User: The target is an HPr family phosphocarrier protein from Oscillospiraceae: MYSTNIAISGIEKARAFVALTAKYPQIKITLNHNEYSIDAHSIIGILSLDLSKPIYLEAESDDMDAFIEELKPFTV

The starting binder is a nanobody: EVQLVESGGGLVQPGGSLTLSCAASGSISRFKVVAWYRQAPGKKRELVAGISSSGIAVYMDSVKGRFTISRDNAKNSVYLQMNSLRAEDTAVYYCTAHQLIRGSPRLPSYWGQGTLVTVSS

Structure prediction before any mutation:
Amino acid sequence: MYSTNIAISGIEKARAFVALTAKYPQIKITLNHNEYSIDAHSIIGILSLDLSKPIYLEAESDDMDAFIEELKPFTV
Amino acid sequence: EVQLVESGGGLVQPGGSLTLSCAASGSISRFKVVAWYRQAPGKKRELVAGISSSGIAVYMDSVKGRFTISRDNAKNSVYLQMNSLRAEDTAVYYCTAHQLIRGSPRLPSYWGQGTLVTVSS
């Protein structure tokens, strides 16, 4: 289990984050904010969150090293 | 219960334009995201565009710069302006609305019946 807070501020970061999650469909990724949880592989779900605030990310997989490295630009 | 009804589909020449409309029977202001999907014959349904309640819009790469999604909460309506249409845009277009459930990862959605867009010379 890996967890961190991320920021997806603005349309370009949101698009980049969606592209990142699409590269790792095997990783179970949950985004959490204000009692809402959504599947990070759902672009509709991501759009439904308040992206002006930090979001708590949880990821679960046997092999996440590449994902964690690519996630660093979003980590706060 | 909310019902979504699409209109504005039809036959258009390549390079032409269409505006799709989606009328809701109830208030759409409570939905976090409204979106358009399409399904071409023999293809899987795909997201075309979505727009959040704060006005953030996303588009699939193949339609970016040609299509514009908008929502008008006062009129309970969603629009998709489609410009520079191509033959590959031929599909049934569906209006959708999505809301969050507190304490649950579910994202309930409502779907219209669809409107056909045919782009052919």
């Amino acid at each position: 289990m890996y967890s961190t807070n991320i920021a997806i501020s603005g349309i370009e970061k949101a698009r980049a984050f969606v592209a990142l999650t699409a590269k790792y469909p095997q990783i179970k990724i949950t985004l959490n904010h204000n009692e809402y949880s959504i599947d990070a592989h759902s672009i509709i779900g991501i759009l439904s969150l308040d992206l002006s605030k930090p979001i708590y990310l949880e990821a679960e997989s046997d092999d996440m090293d590449a994902f964690i490295e690519e996630l660093k630009p979003f980590t706060v | 219960e909310v019902q979504l009804v699409e209109s504005g589909g039809g036959l258009v020449q390549p390079g032409g334009s269409l505006t799709l409309s989606c009328a809701a029977s109830g208030s759409i202001s409570r939905f976090k995201v409204v979106a358009w999907y399409r399904q071409a014959p023999g293809k899987k349904r795909e997201l075309v565009a979505g727009i959040s309640s704060s006005g953030i819009a996303v588009y699939m790469d193949s339609v970016k710069g040609r299509f514009t999604i908008s929502r008008d909460n006062a009129k309970n309506s969603v629009y998709l302006q489609m410009n520079s249409l191509r033959a590959e845009d031929t599909a049934v277009y569906y209006c959708t609305a999505h809301q969050l459930i507190r304490g649950s990862p579910r994202l309930p959605s409502y779907w219209g019946q669809g409107t056909l867009v045919t782009v052919s010379s």

Where do they meet?

Advisor: The site centers on the target's helical residues Ile43, Ile44, Leu47 and Ser48. The binder's CDR1 touches this largely hydrophobic patch, CDR2 extends toward target Ile11, and CDR3 reaches target Glu35 and Tyr36. All structures and outcomes here are computed predictions, not measurements. Numbering is sequential along each chain, with no antibody scheme.

User: Binder Leu100 rests against target Tyr36 and Ser48. What does L100Y do?

Advisor: It is predicted to weaken binding, so the starting design remains the current lead. The variant cannot be placed reliably, but a rigid aromatic ring may fit this spot less well than leucine.

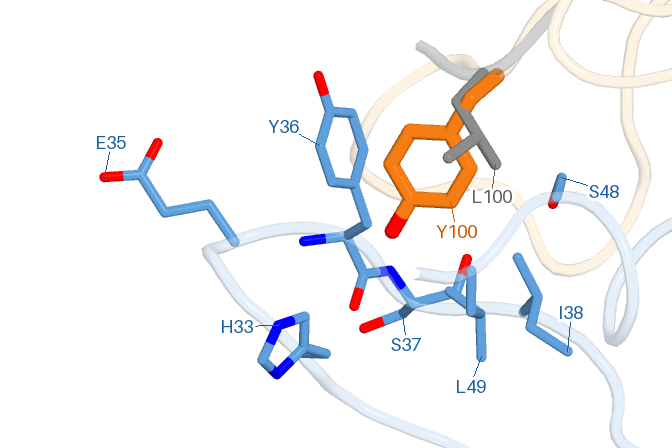
L100Y is overlaid on the earlier pose near target Tyr36 and Ser48, with the old side chain gray, the new one orange and target residues blue. Dashes in these pictures mark polar contacts in a single prediction; the text follows the consensus of the predictions, so the two can differ.

User: What about V33A, S53A and I56L? Binder Val33 touches target Ile44, Leu47 and Ser48, binder Ser53 has no lasting partner, and binder Ile56 meets target Ile11 and Leu47.

Advisor: Predicted binding is about the same, and the lead stays. In the binder, Ala33 retains only target Leu47, Ala53 remains unengaged, and Leu56 keeps isoleucine's partners. Valine's extra contacts may be dispensable.

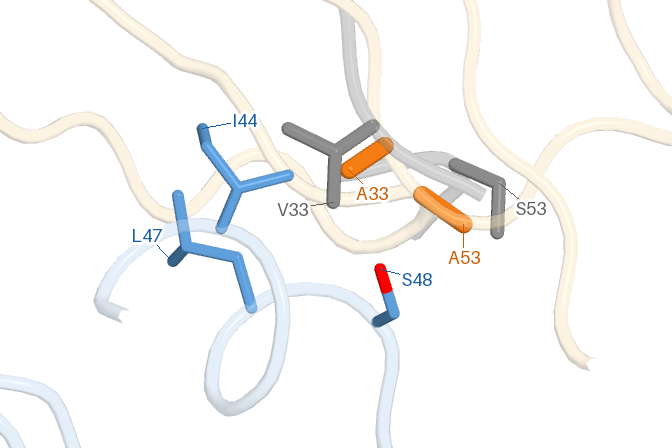
V33A and S53A are shown with target Ile44, Leu47 and Ser48.

User: Suppose L100Y comes with K32T and P105M? Besides the leucine's contacts, binder Lys32 touches target Ser48 and binder Pro105 grazes target Ser37.

Advisor: The combination is computed to be unfavorable, and its pose is uncertain. Tyrosine could account for that, as it does alone, but the other substitutions cannot be judged separately.

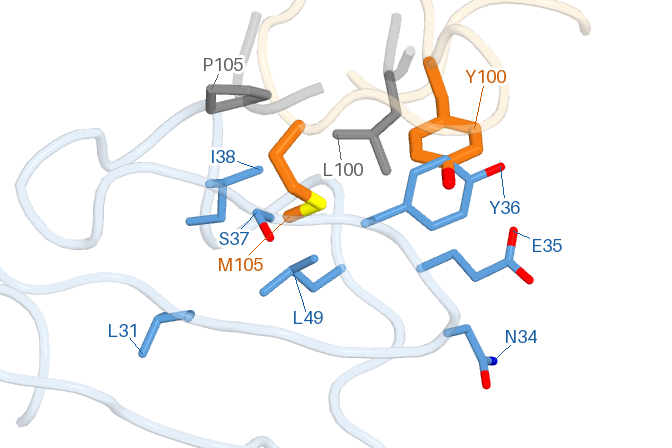
L100Y and P105M are overlaid on the earlier pose near target Tyr36, Ser37 and Ile38.

User: And V33L, R102S and L107V? Binder Val33 sits on the central patch, binder Arg102 contacts target Tyr36 and forms a salt bridge with target Glu35, and binder Leu107 covers target Ile44.

Advisor: The predicted effect is negative. No dependable pose emerges. Serine cannot preserve the salt bridge, though reshaping either hydrophobic contact could also contribute.

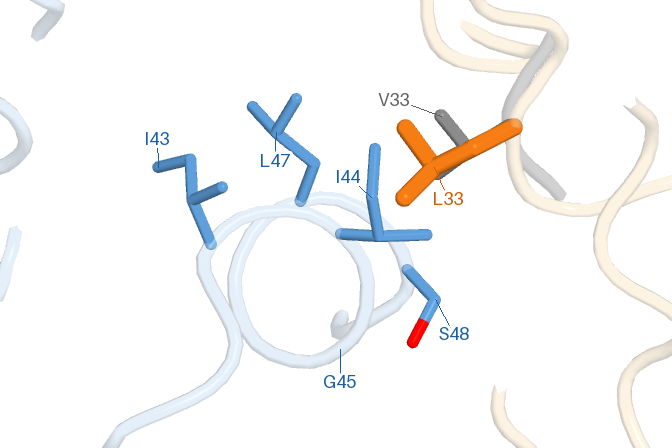
V33L is overlaid on the earlier pose beside target Ile44, Leu47 and Ser48.

User: What if L107K alone replaces the leucine on target Ile44?

Advisor: Predicted binding is weaker. The new contacts are uncertain, but placing a charge against an exposed isoleucine probably costs lysine its water without offering a polar partner.

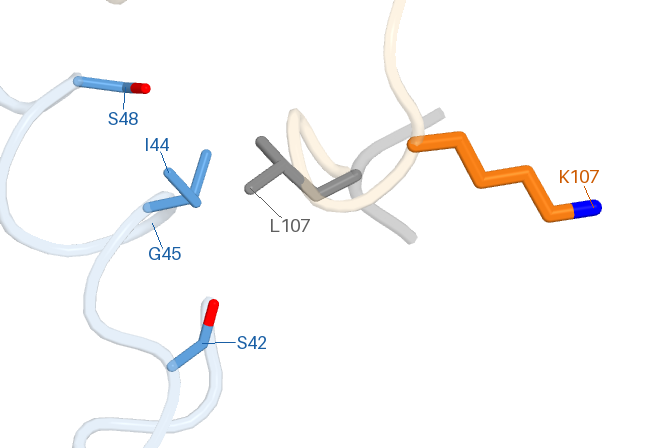
L107K is shown with target Ser42, Ile44, Gly45 and Ser48.

User: How about S52N, I56M and V58M in CDR2? All three original residues touch target Leu47, while binder Ile56 also meets target Ile11 and binder Val58 meets target Ile43.

Advisor: This variant is predicted to strengthen binding and becomes the current lead. The old contacts persist, and binder Asn52 adds a hydrogen bond to the backbone of target Leu47. Binder Met56 now reaches target Gly10, Ala14 and Leu51, while binder Met58 reaches target Ile11, Ala14, Arg15 and Val18. Long, flexible methionines seem to suit the surface between these helices, although no single substitution can take the credit.

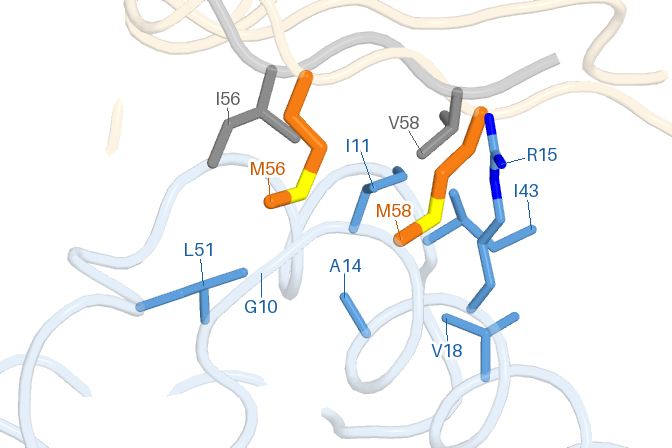
V58M and I56M are shown with target Ile11, Ala14, Val18, Ile43 and Leu51.

User: From there, what do A57W, M58I and R102L do? Binder Ala57 brushes target Ile11 and Arg15, binder Met58 spans both helices, and binder Arg102 pairs with target Glu35.

Advisor: Together they are computed to be unfavorable. Binder Trp57 lies against target Arg15, but binder Ile58 reaches only target Ile43 and Leu47, and binder Met56 loses target Ala14. Binder Leu102 keeps arginine's neighbors without the salt bridge. Reduced coverage and the lost charge pair are both plausible causes.

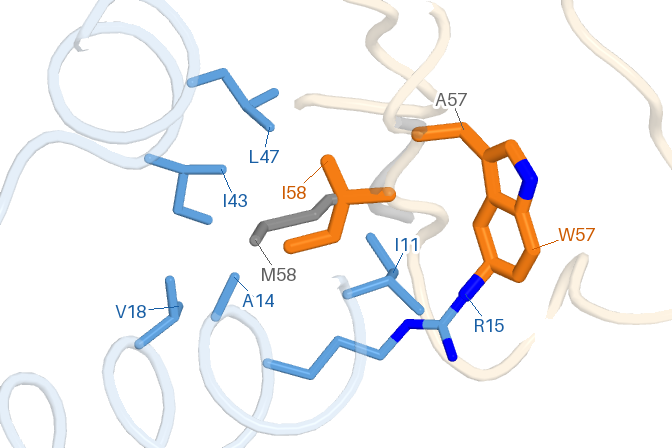
M58I and A57W are shown with target Arg15, Val18, Ile43 and Leu47.

User: Consider V33H, L100W and P105D. Binder Val33 contacts the central patch, binder Leu100 meets target Tyr36 and Ser48, and binder Pro105 now rests on target Ile38.

Advisor: Predicted binding is much weaker, with no trustworthy placement. Larger rings may crowd the interface, and aspartate may be poorly suited to a hydrophobic neighbor.

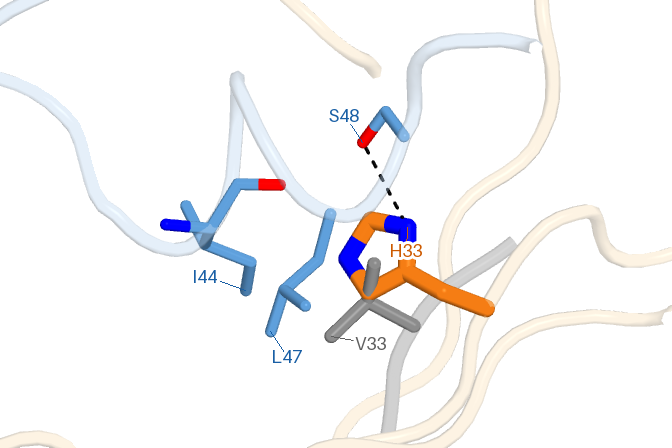
V33H is shown with target Ile44, Leu47 and Ser48.

User: What about V33A, Q99N and P105V? They replace that same valine and proline, plus binder Gln99, which has no consistent target contact.

Advisor: The predicted effect is positive, and all three carry forward into the current lead. Binder Val105 sits against target Ser37 and Ile38, and binder Leu107 gains target Gly45. Binder Ala33 only skims the central patch, while binder Asn99 stays unengaged. Better packing along the target strand is a possible explanation, but the substitutions are not isolated.

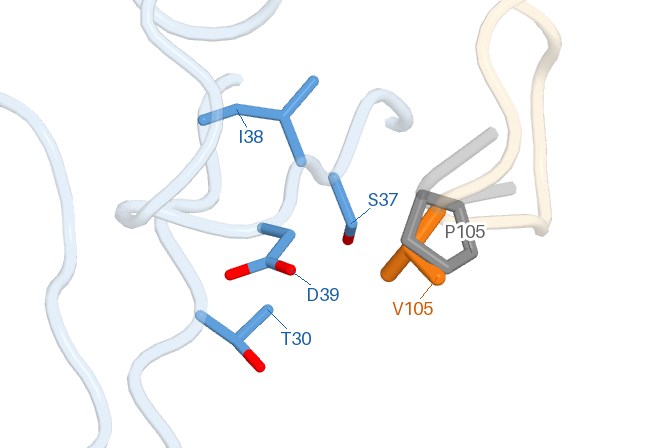
P105V is shown with target Thr30, Ser37, Ile38 and Asp39.

User: And G50I, R102Y and G103K? Binder Gly50 lightly touches target Ile44 and Leu47, binder Arg102 holds its salt bridge, and binder Gly103 grazes target Glu35.

Advisor: This set is computed to be strongly unfavorable. Binder Ile50 presses on target Ile44 and Leu47, and in the binder's framework Tyr37 gains contact with target Ile44 as Leu47 loses it. Binder Tyr102 touches target Glu35 without a salt bridge, and binder Lys103 makes a backbone hydrogen bond to that glutamate. Binder Lys64 also approaches the similarly charged target Arg15. The missing charge pair and a shifted fit may outweigh the added contacts.

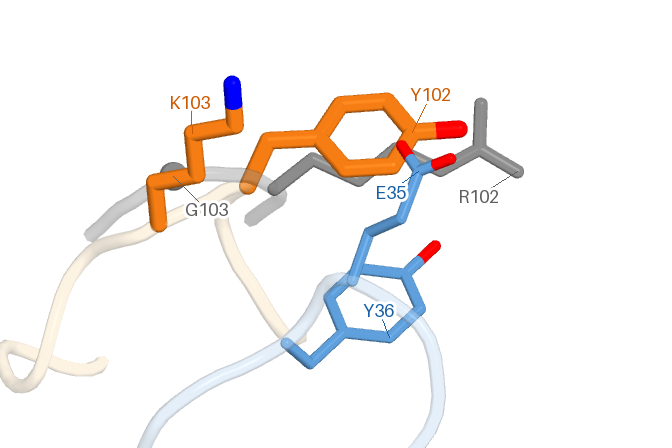
R102Y and G103K are shown with target Glu35 and Tyr36.

User: Binder Ala33 only skims target Ile44, Leu47 and Ser48. What happens with A33G?

Advisor: It is predicted to weaken binding greatly. Glycine makes no lasting contact, binder Met56 loses target Ala14, and binder Leu107 loses target Gly45, although binder His98 gains a hydrogen bond to target Ser48. Alanine's light contacts hardly explain so large an effect. Perhaps its methyl group steadies CDR1, which glycine would leave more flexible.

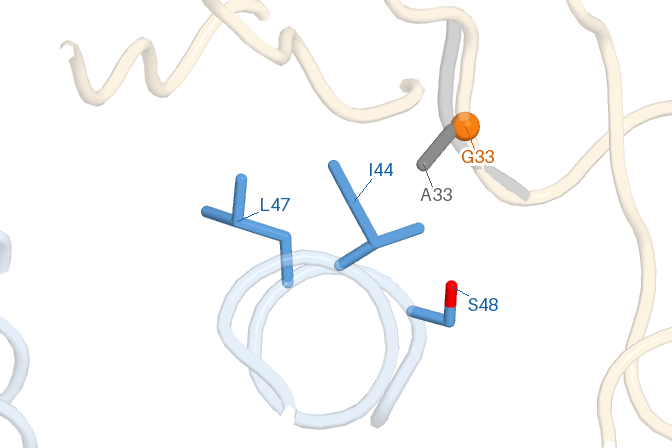
A33G is shown with target Ile44, Leu47 and Ser48.

User: How do L100T, S104I and L107Y fare? Binder Leu100 meets target Tyr36 and Ser48, binder Ser104 brushes target Ser37, and binder Leu107 covers target Ile44 and Gly45.

Advisor: The predicted effect is strongly negative, and the binder's position is unresolved. Exchanging one leucine for a smaller polar residue and another for a bulky ring may disrupt CDR3 packing.

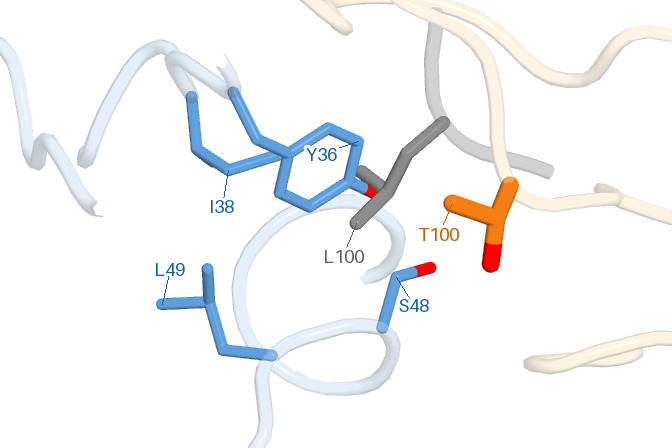
L100T is shown with target Tyr36, Ile38, Ser48 and Leu49.

User: What of M56I, A57G and L100K? Binder Met56 stretches from target Gly10 to Leu51, binder Ala57 grazes target Ile11 and Arg15, and binder Leu100 lies by target Tyr36.

Advisor: Predicted binding is far weaker, without a reliable pose to inspect. Shorter reach, a looser CDR2 backbone and a partly buried charge could each contribute.

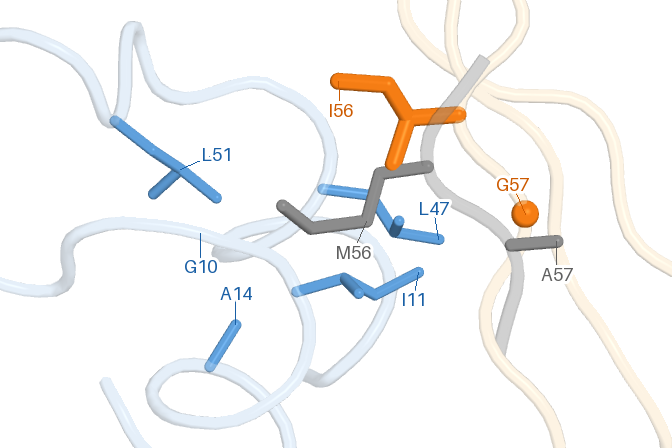
M56I and A57G are shown with target Gly10, Ile11, Ala14, Leu47 and Leu51.

User: And L100E alone, replacing the leucine against target Tyr36 and Ser48?

Advisor: It is computed to be highly unfavorable. Its contacts cannot be assigned with confidence. Taken with L100Y, this suggests that the position prefers a nonpolar side chain of moderate size.

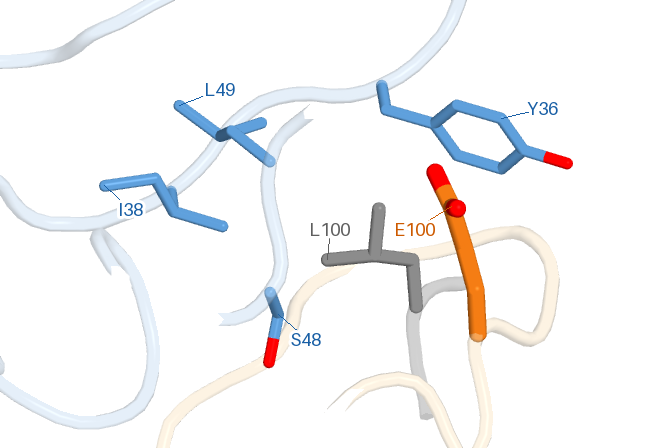
L100E is overlaid on the earlier pose near target Tyr36, Ile38, Ser48 and Leu49.

User: What if M56L, M58T and L100P replace both methionines across the target helices and that same leucine?

Advisor: They are predicted to weaken binding sharply. Binder Leu56 retains only target Gly10 and Ile11. Binder Thr58 keeps target Ile43 and Leu47 and forms a hydrogen bond to target Arg15, but gives up target Ala14 and Val18. Binder Pro100 retains leucine's partners, while binder Lys64 nears target Arg15. Lost hydrophobic coverage probably matters, and proline may also distort CDR3.

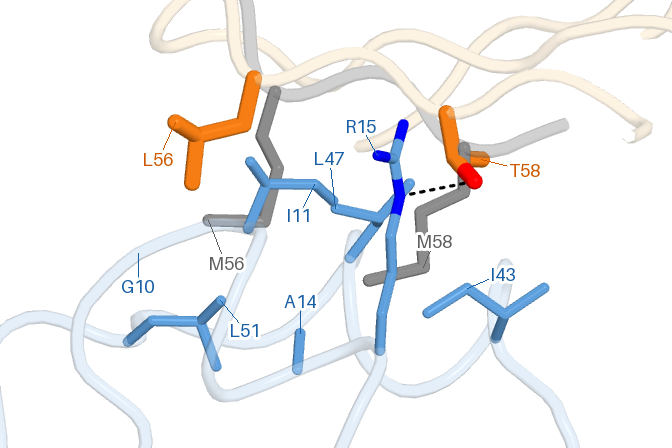
M58T and M56L are shown with target Ile11, Ala14, Arg15, Ile43 and Leu47.

User: Binder Pro108 has no persistent contact with the target. What does P108D do?

Advisor: Predicted binding is stronger, making this variant the current lead. Aspartate has no persistent partner either, so contacts do not explain the gain. An effect on CDR3 conformation is possible.

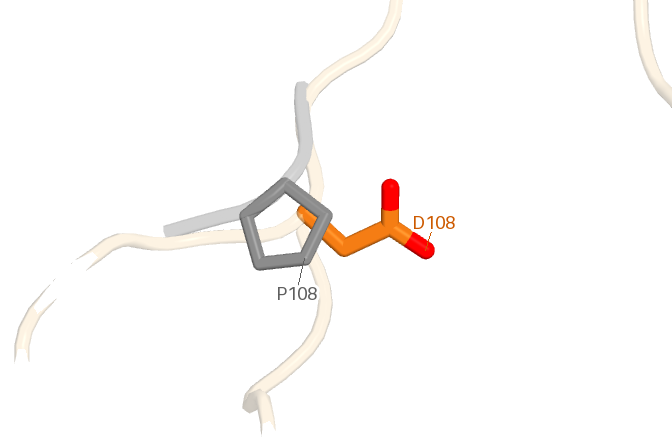
P108D is shown with no target residue near enough to draw.

User: Which design is best overall?

Advisor: The one carrying V33A, S52N, I56M, V58M, Q99N, P105V and P108D. Its interface is confidently modelled, and its predicted binding is far stronger than the starting design's.

Its sequence is: EVQLVESGGGLVQPGGSLTLSCAASGSISRFKAVAWYRQAPGKKRELVAGINSSGMAMYMDSVKGRFTISRDNAKNSVYLQMNSLRAEDTAVYYCTAHNLIRGSVRLDSYWGQGTLVTVSS

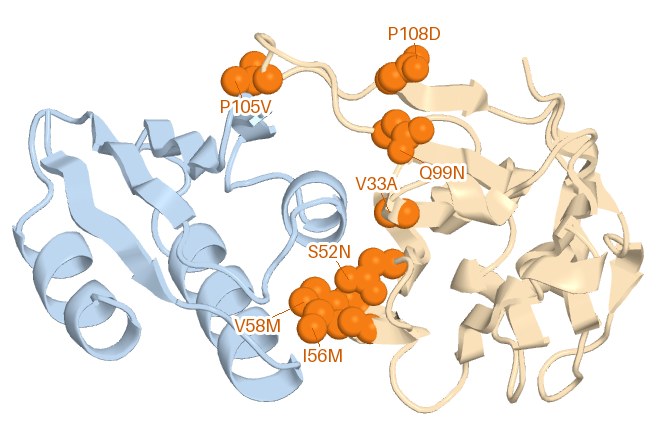
The final complex shows the target in pale blue and the binder in pale orange, with side chains that differ from the start as orange spheres.

User: What does this target want from a binder?

Advisor: The predictions favor broad hydrophobic coverage of its helices. Binder Leu107, His98, Ala35 and framework Tyr37 and Leu47 surround target Ile44. Long, flexible side chains at binder positions 56 and 58 extend from target Leu47 toward Ala14, alongside the backbone hydrogen bond from binder Asn52.

In the binder's CDR3, they favor leucine at 100 against target Tyr36, Ser48 and Leu49, and aspartate over proline at 108. Arginine at 102 for target Glu35 and valine at 105 for the target strand also appear suitable, though that evidence comes from combined substitutions. Binder position 33 seems to need a small side chain, alanine or valine.

In the binder, the predictions argue against glycine at 33, tyrosine or glutamate at 100, and lysine at 107. More tentatively, they discourage shortening the methionines or giving up the salt bridge.